# Mutating a nanobody against the flagellar protein FlgN

The starting design was a 118-residue nanobody (VHH) that the model could not place on its target with confidence. That target was FlgN from the Terrabacteria group, possibly just one domain of it. All structures and binding outcomes here were predicted by computer, not measured.

Target: MHMGSTAGQLRQILERELAIHRELLRLARSRHLLLKQGRFDEAADLAVLEAAYIVTLRELEARRRQLRHKTSTTVPDVATFTRQIATLVRGLGAVERANRTLWSERVLAPALAAIASASTSQAQARLN

Starting nanobody: QVQLVESGGGLVQAGGSLRLSCAASRSTSRILIMGWYRQAPGKQRELVADITLLGSTIYADSVKGRFTIARDNAKNTAYLQMNSLKPEDTAVYYCNALGVGGGASELWGQGTQVTVSS

Residues are numbered sequentially along each chain, not by an antibody scheme. Each step mutated the parent, meaning the best design so far, and was compared with it.

## Step 1: L54F and A104S

Consider L54F in CDR2 and A104S in CDR3. Together they raised predicted affinity greatly, giving a new parent. A pose now emerged, with binder F54 packed against target E23, R26, L27 and L49, while binder S104 only grazed target V55. An aromatic ring suits such a patch of leucines and long side-chain stems, though neither mutation was tested alone.

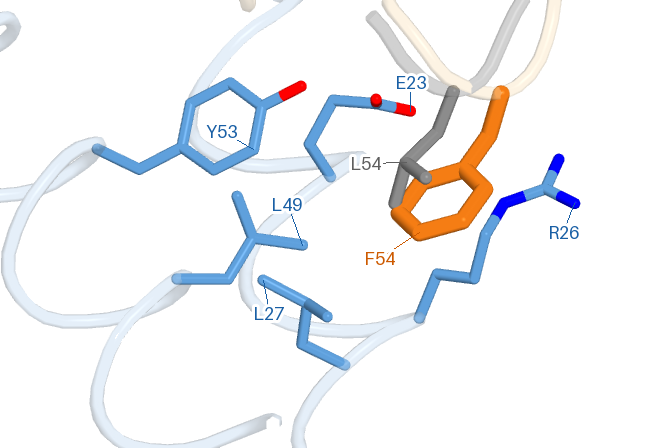
L54F near target E23, R26, L27, L49 and Y53, with the old side chain gray, the new one orange and target residues blue. Dashes in these pictures mark polar contacts in a single prediction; only those that persist from model to model count as bonds in the text.

## Step 2: L98P and G102M

The sequence containing L98P and G102M, both in CDR3, was predicted to bind far more loosely and was dropped. Binder L98 had rested on target T56 and L60, and binder G102 had brushed target A52. The variant had no reliable pose. Proline restricts the backbone and methionine adds bulk, so either could have distorted the loop.

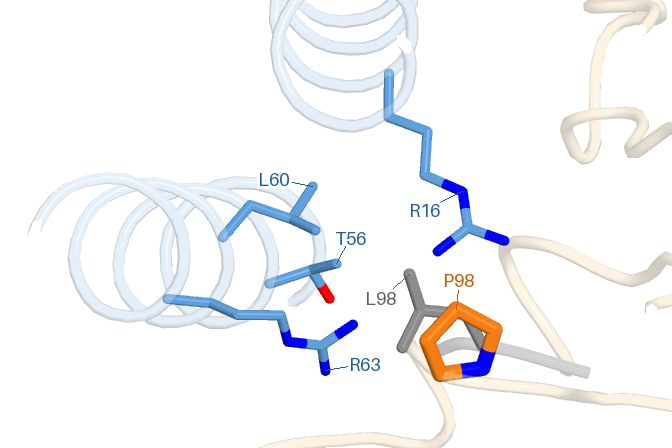
L98P with target R16, T56, L60 and R63.

## Step 3: S56T

With S56T in CDR2, the modelled binder held the target more firmly and became the parent. Serine had scarcely reached target E23, whereas threonine hydrogen-bonded to it and packed on target A19. The added methyl group may have helped seat the hydroxyl. Elsewhere, binder L98 and E106 engaged target R16, the latter through a salt bridge.

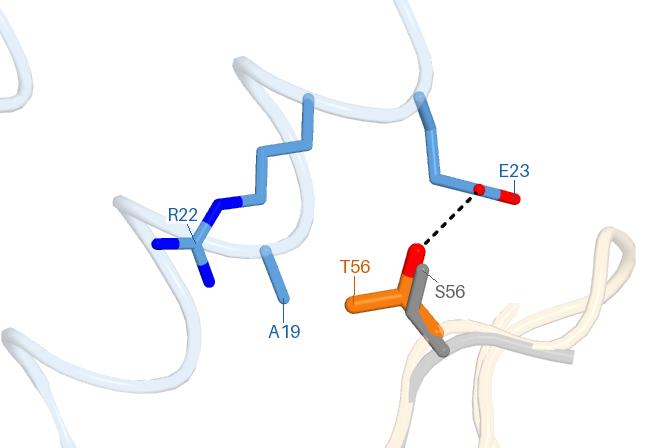
S56T with target A19, R22 and E23.

## Step 4: I58T and E106D

Consider I58T in CDR2 and E106D in CDR3. Predicted affinity rose, and both were carried forward. Binder I58 had packed on target E15 and R16, while threonine lay lightly against target A19 and R22. The shorter acid at binder 106 kept the salt bridge to target R16 but lost the one to R63.

These thinner contacts did not explain the gain. It may have arisen elsewhere, since binder L32 gained packing on target T56 and a backbone hydrogen bond to target Y53.

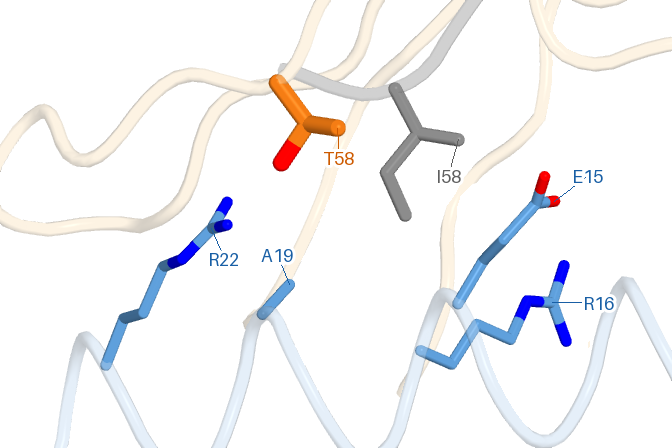
I58T with target E15, R16, A19 and R22.

## Step 5: R30L and N96S

The sequence containing R30L in CDR1 and N96S in CDR3 bound with about the same predicted tightness, so the parent stayed. Either residue at binder 30 made only glancing contact with target L49, and serine at binder 96 preserved asparagine's hydrogen bond to target R16. Other CDR3 contacts were exchanged with no apparent net benefit.

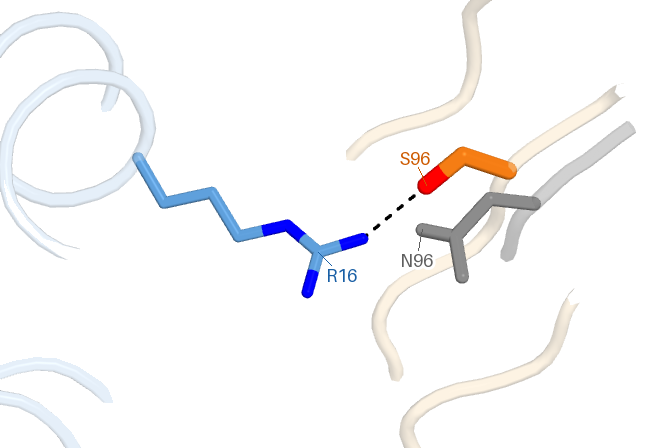
N96S with target R16.

## Step 6: S104Q

With S104Q in CDR3, the binder was predicted to hold the target far less firmly, and the mutation was discarded. Binder S104 had hydrogen-bonded to target E59 and R63 and packed on E59 and L60. Glutamine made no lasting contact, and packing by binder L32, L53 and T56 was also reduced. Although still polar, the longer side chain probably fitted the loop poorly.

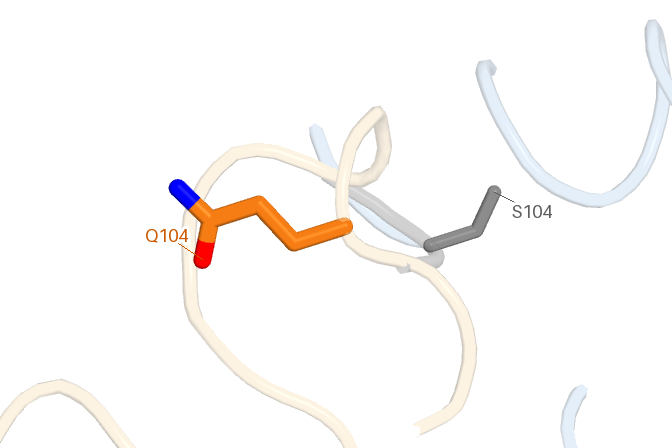
S104Q, with the old binder laid onto the new pose and no target residue close enough to draw.

## Step 7: I33F

Consider I33F in CDR1. It lowered predicted affinity sharply and was not kept. Isoleucine had packed on target I20, and phenylalanine reached target R16 and A19 as well. However, the pose shifted, and binder L32 and L53 lost their backbone hydrogen bonds to target Y53. The ring was probably too large for the space.

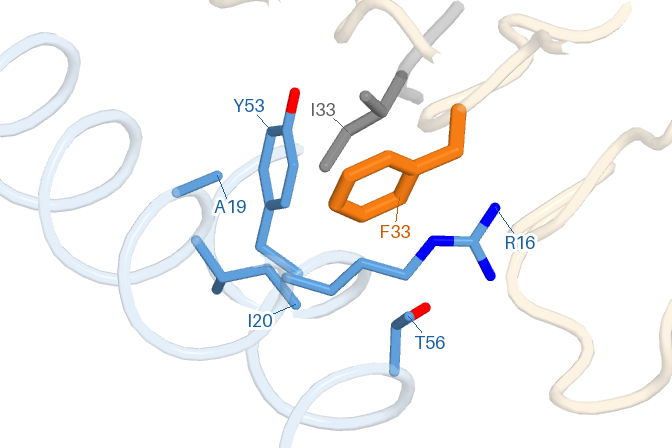
I33F with target R16, A19, I20, Y53 and T56.

## Step 8: T56Y

The sequence containing T56Y in CDR2 bound far more loosely in the model and was set aside. Tyrosine packed on target A19, R22 and E23 but gave up threonine's hydrogen bond to E23. The binder moved, separating its I33 from target I20. With threonine ahead of both serine and tyrosine, this position seemed to favor a compact, branched hydroxyl side chain.

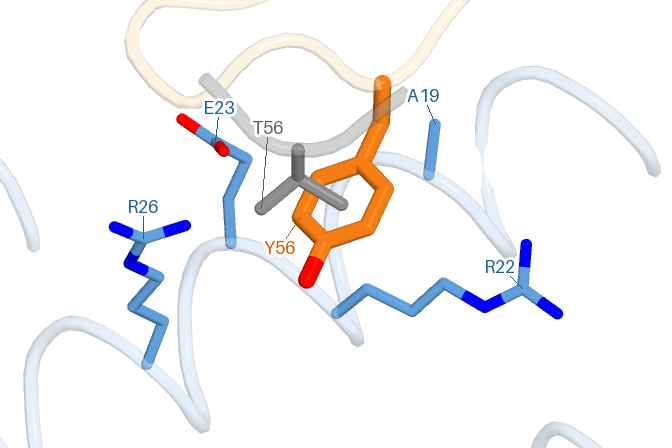
T56Y with target A19, R22, E23 and R26.

## Step 9: L53H and F54N

With L53H and F54N in CDR2, the binder's predicted hold was less firm, and the parent stood. Binder H53 retained the backbone hydrogen bond to target Y53 but lost the packing on target L49. Binder N54 kept a backbone bond to target E23 but lost the one to R26, along with the ring's packing on R26 and L27. Polar residues likely covered this greasy patch less well.

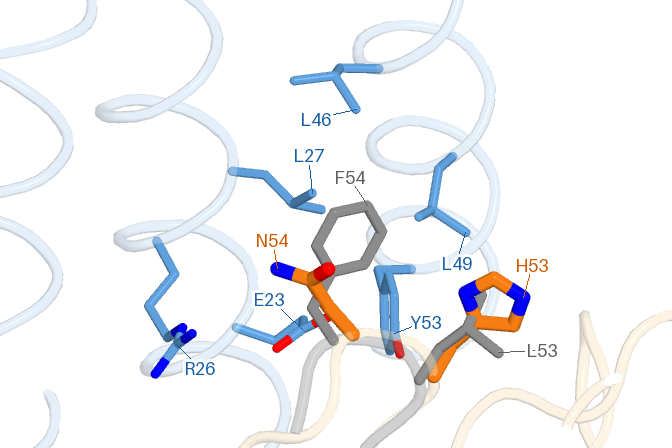
L53H and F54N with target E23, R26, L27, L46, L49 and Y53.

## Step 10: L53V

Consider L53V in CDR2. Predicted affinity increased, making this the parent. Valine kept leucine's packing on target L49 and backbone bond to target Y53, and added a backbone hydrogen bond to target E23. A smaller hydrophobic residue may have let the loop settle closer.

CDR3 contacts changed too: binder V100 met target A52, and binder G101 replaced G103 in bonding to target T56. Binder S104 lost its hydrogen bonds to target E59, suggesting they were dispensable.

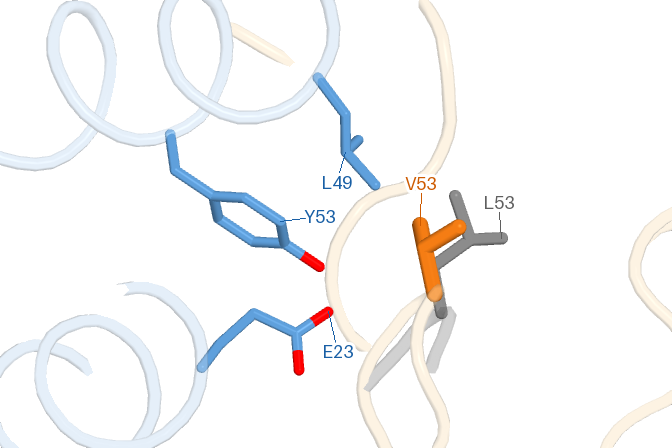
L53V with target E23, L49 and Y53.

## Step 11: T58F and L98E

The sequence containing T58F in CDR2 and L98E in CDR3 was expected to bind far more loosely and was rejected. In the parent, binder T58 hydrogen-bonded to target R22 and binder L98 packed on target R16. The variant could not be placed reliably. Losing either the hydroxyl or the nonpolar packing could have been responsible, even though glutamate might seem a natural partner for arginine.

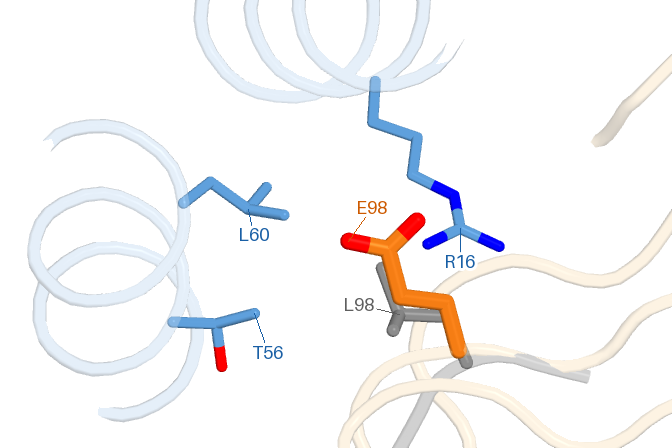
L98E laid onto the parent's pose, with target R16, T56 and L60.

## Step 12: L32N and G102T

With L32N in CDR1 and G102T in CDR3, the modelled hold was far weaker, and neither was retained. Binder L32 had nestled against target A52, Y53 and T56, while binder G102 just skimmed target T56. No dependable pose remained. Asparagine is a poor substitute for hydrophobic packing, but replacing the glycine may have been enough by itself.

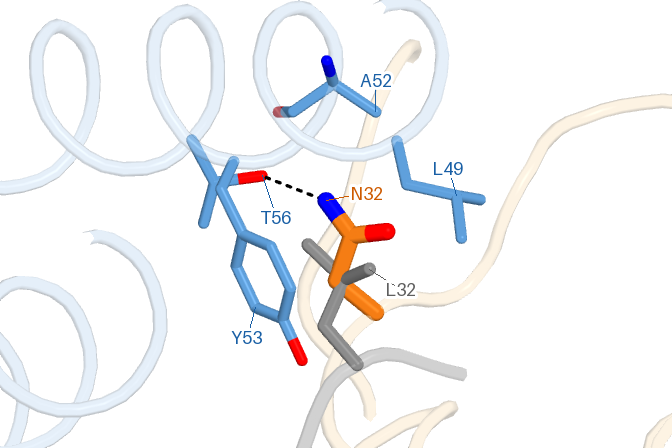
L32N with target L49, A52, Y53 and T56.

## Step 13: G102D

Consider G102D alone in CDR3. Predicted affinity fell steeply, leaving the parent in place. Despite glycine's minimal contact with target T56, replacing it left the pose uncertain. Methionine and threonine here had accompanied the same result, so the loop may need glycine's flexibility or small size.

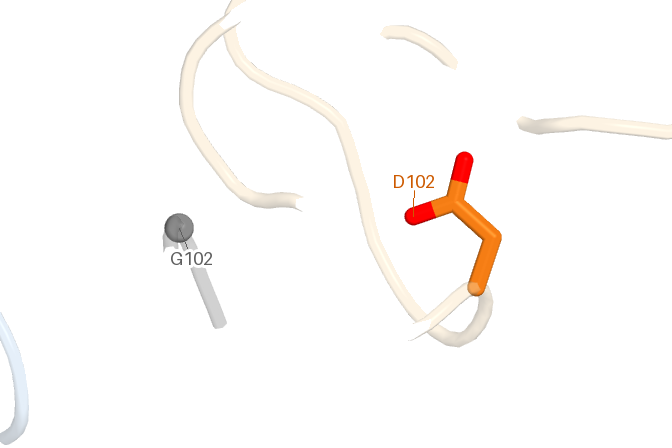
G102D laid onto the parent's pose, with no target residue close enough to draw.

## Step 14: T52Y and V100L

The sequence containing T52Y in CDR2 and V100L in CDR3 was computed to bind more loosely and was not adopted. Binder Y52 packed on target A19, E23 and Y53 but lacked threonine's hydrogen bond to E23. Binder L100 lost valine's contact with target A52. Binder L32 and I33 also lost packing, suggesting that extra bulk disturbed the fit.

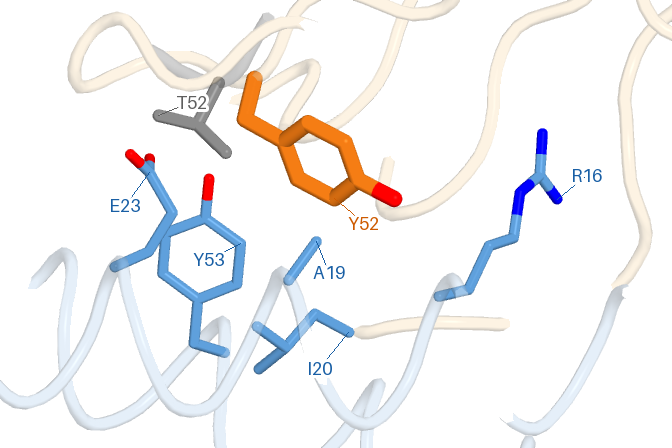
T52Y with target R16, A19, I20, E23 and Y53.

## Step 15: V100K and D106Q

With V100K and D106Q in CDR3, the binder held the target far less firmly in the prediction, so the parent remained. No clear pose was found. Lysine put a charge where valine had met target A52, and neutral glutamine could not form aspartate's salt bridge to target R16. Either change could have been costly.

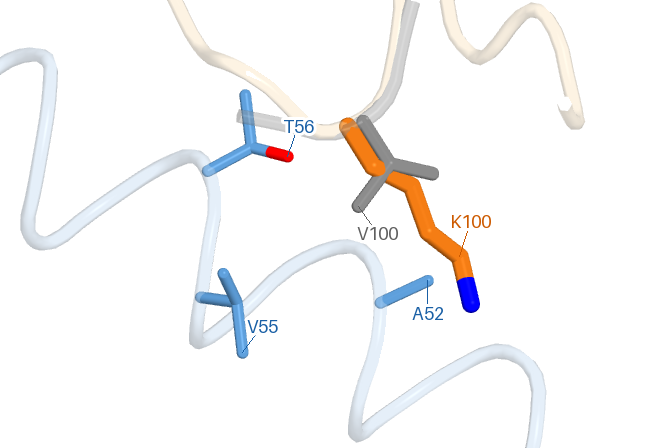
V100K laid onto the parent's pose, with target A52, V55 and T56.

## Step 16: G99S and D106L

Consider G99S and D106L in CDR3. Predicted affinity dropped greatly, and the pair was discarded. The model again could not settle on a pose. Binder G99 had only brushed target T56, but may have given the loop flexibility. Leucine at binder 106, like glutamine, removed the charge paired with target R16, although that loss was never tested alone.

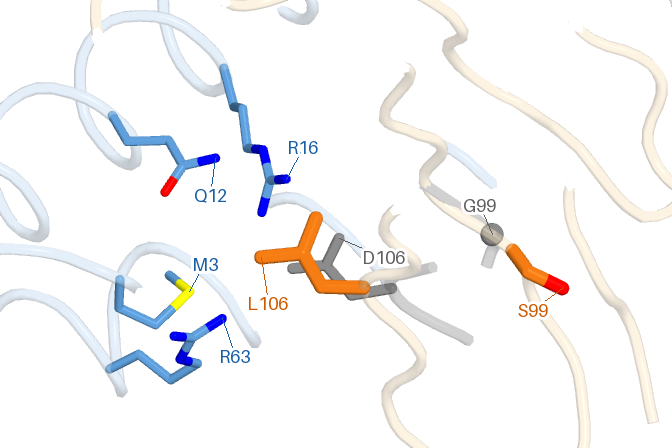
D106L and G99S laid onto the parent's pose, with target M3, Q12, R16 and R63.

## What this target wants from a binder

The best design came from step 10 and carried L53V, L54F, S56T, I58T, A104S and E106D. It had a confidently modelled interface and far stronger predicted binding than the start.

Final nanobody: QVQLVESGGGLVQAGGSLRLSCAASRSTSRILIMGWYRQAPGKQRELVADITVFGTTTYADSVKGRFTIARDNAKNTAYLQMNSLKPEDTAVYYCNALGVGGGSSDLWGQGTQVTVSS

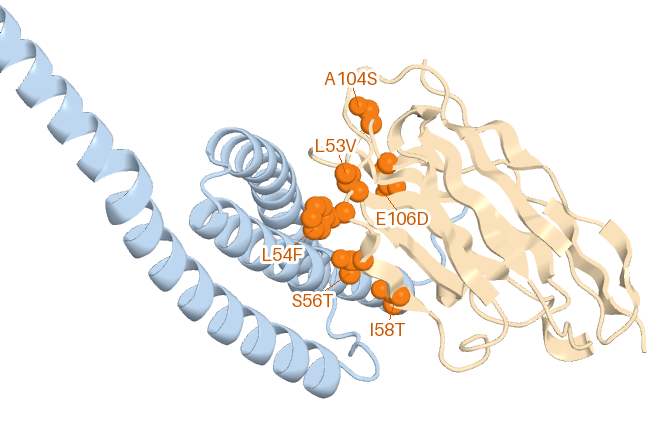
The final complex, with the target pale blue, the binder pale orange and side chains that differ from the start as orange spheres.

The predictions favored a close fit against the target's helices, with CDR2 carrying much of the interface. There they favored a small hydrophobic residue at binder 53 against target L49, and phenylalanine at binder 54 against target R26, L27, S30 and L46. Threonines at binder 52, 56 and 58 supplied hydrogen bonds to the charged patch of target R22, E23 and R26.

In CDR1, the preferred designs kept aliphatic side chains: binder L32 on target A52, Y53 and T56, and binder I33 on target I20. In CDR3, they met target R16 with a hydrogen-bonding residue at binder 96, leucine at 98 and an acid at 106, while binder V100 covered target A52. Binder framework residues Y37, R45, L47 and W108, never varied, contacted the target's N-terminal region.

The predictions argued most directly against aromatic bulk at binder 33 and 56, glutamine at 104 and replacing glycine 102. Paired mutations also cautioned against making the hydrophobic contacts polar or removing the acid at binder 106. Larger side chains that touched more of the target repeatedly came with lost contacts elsewhere and weaker predicted binding.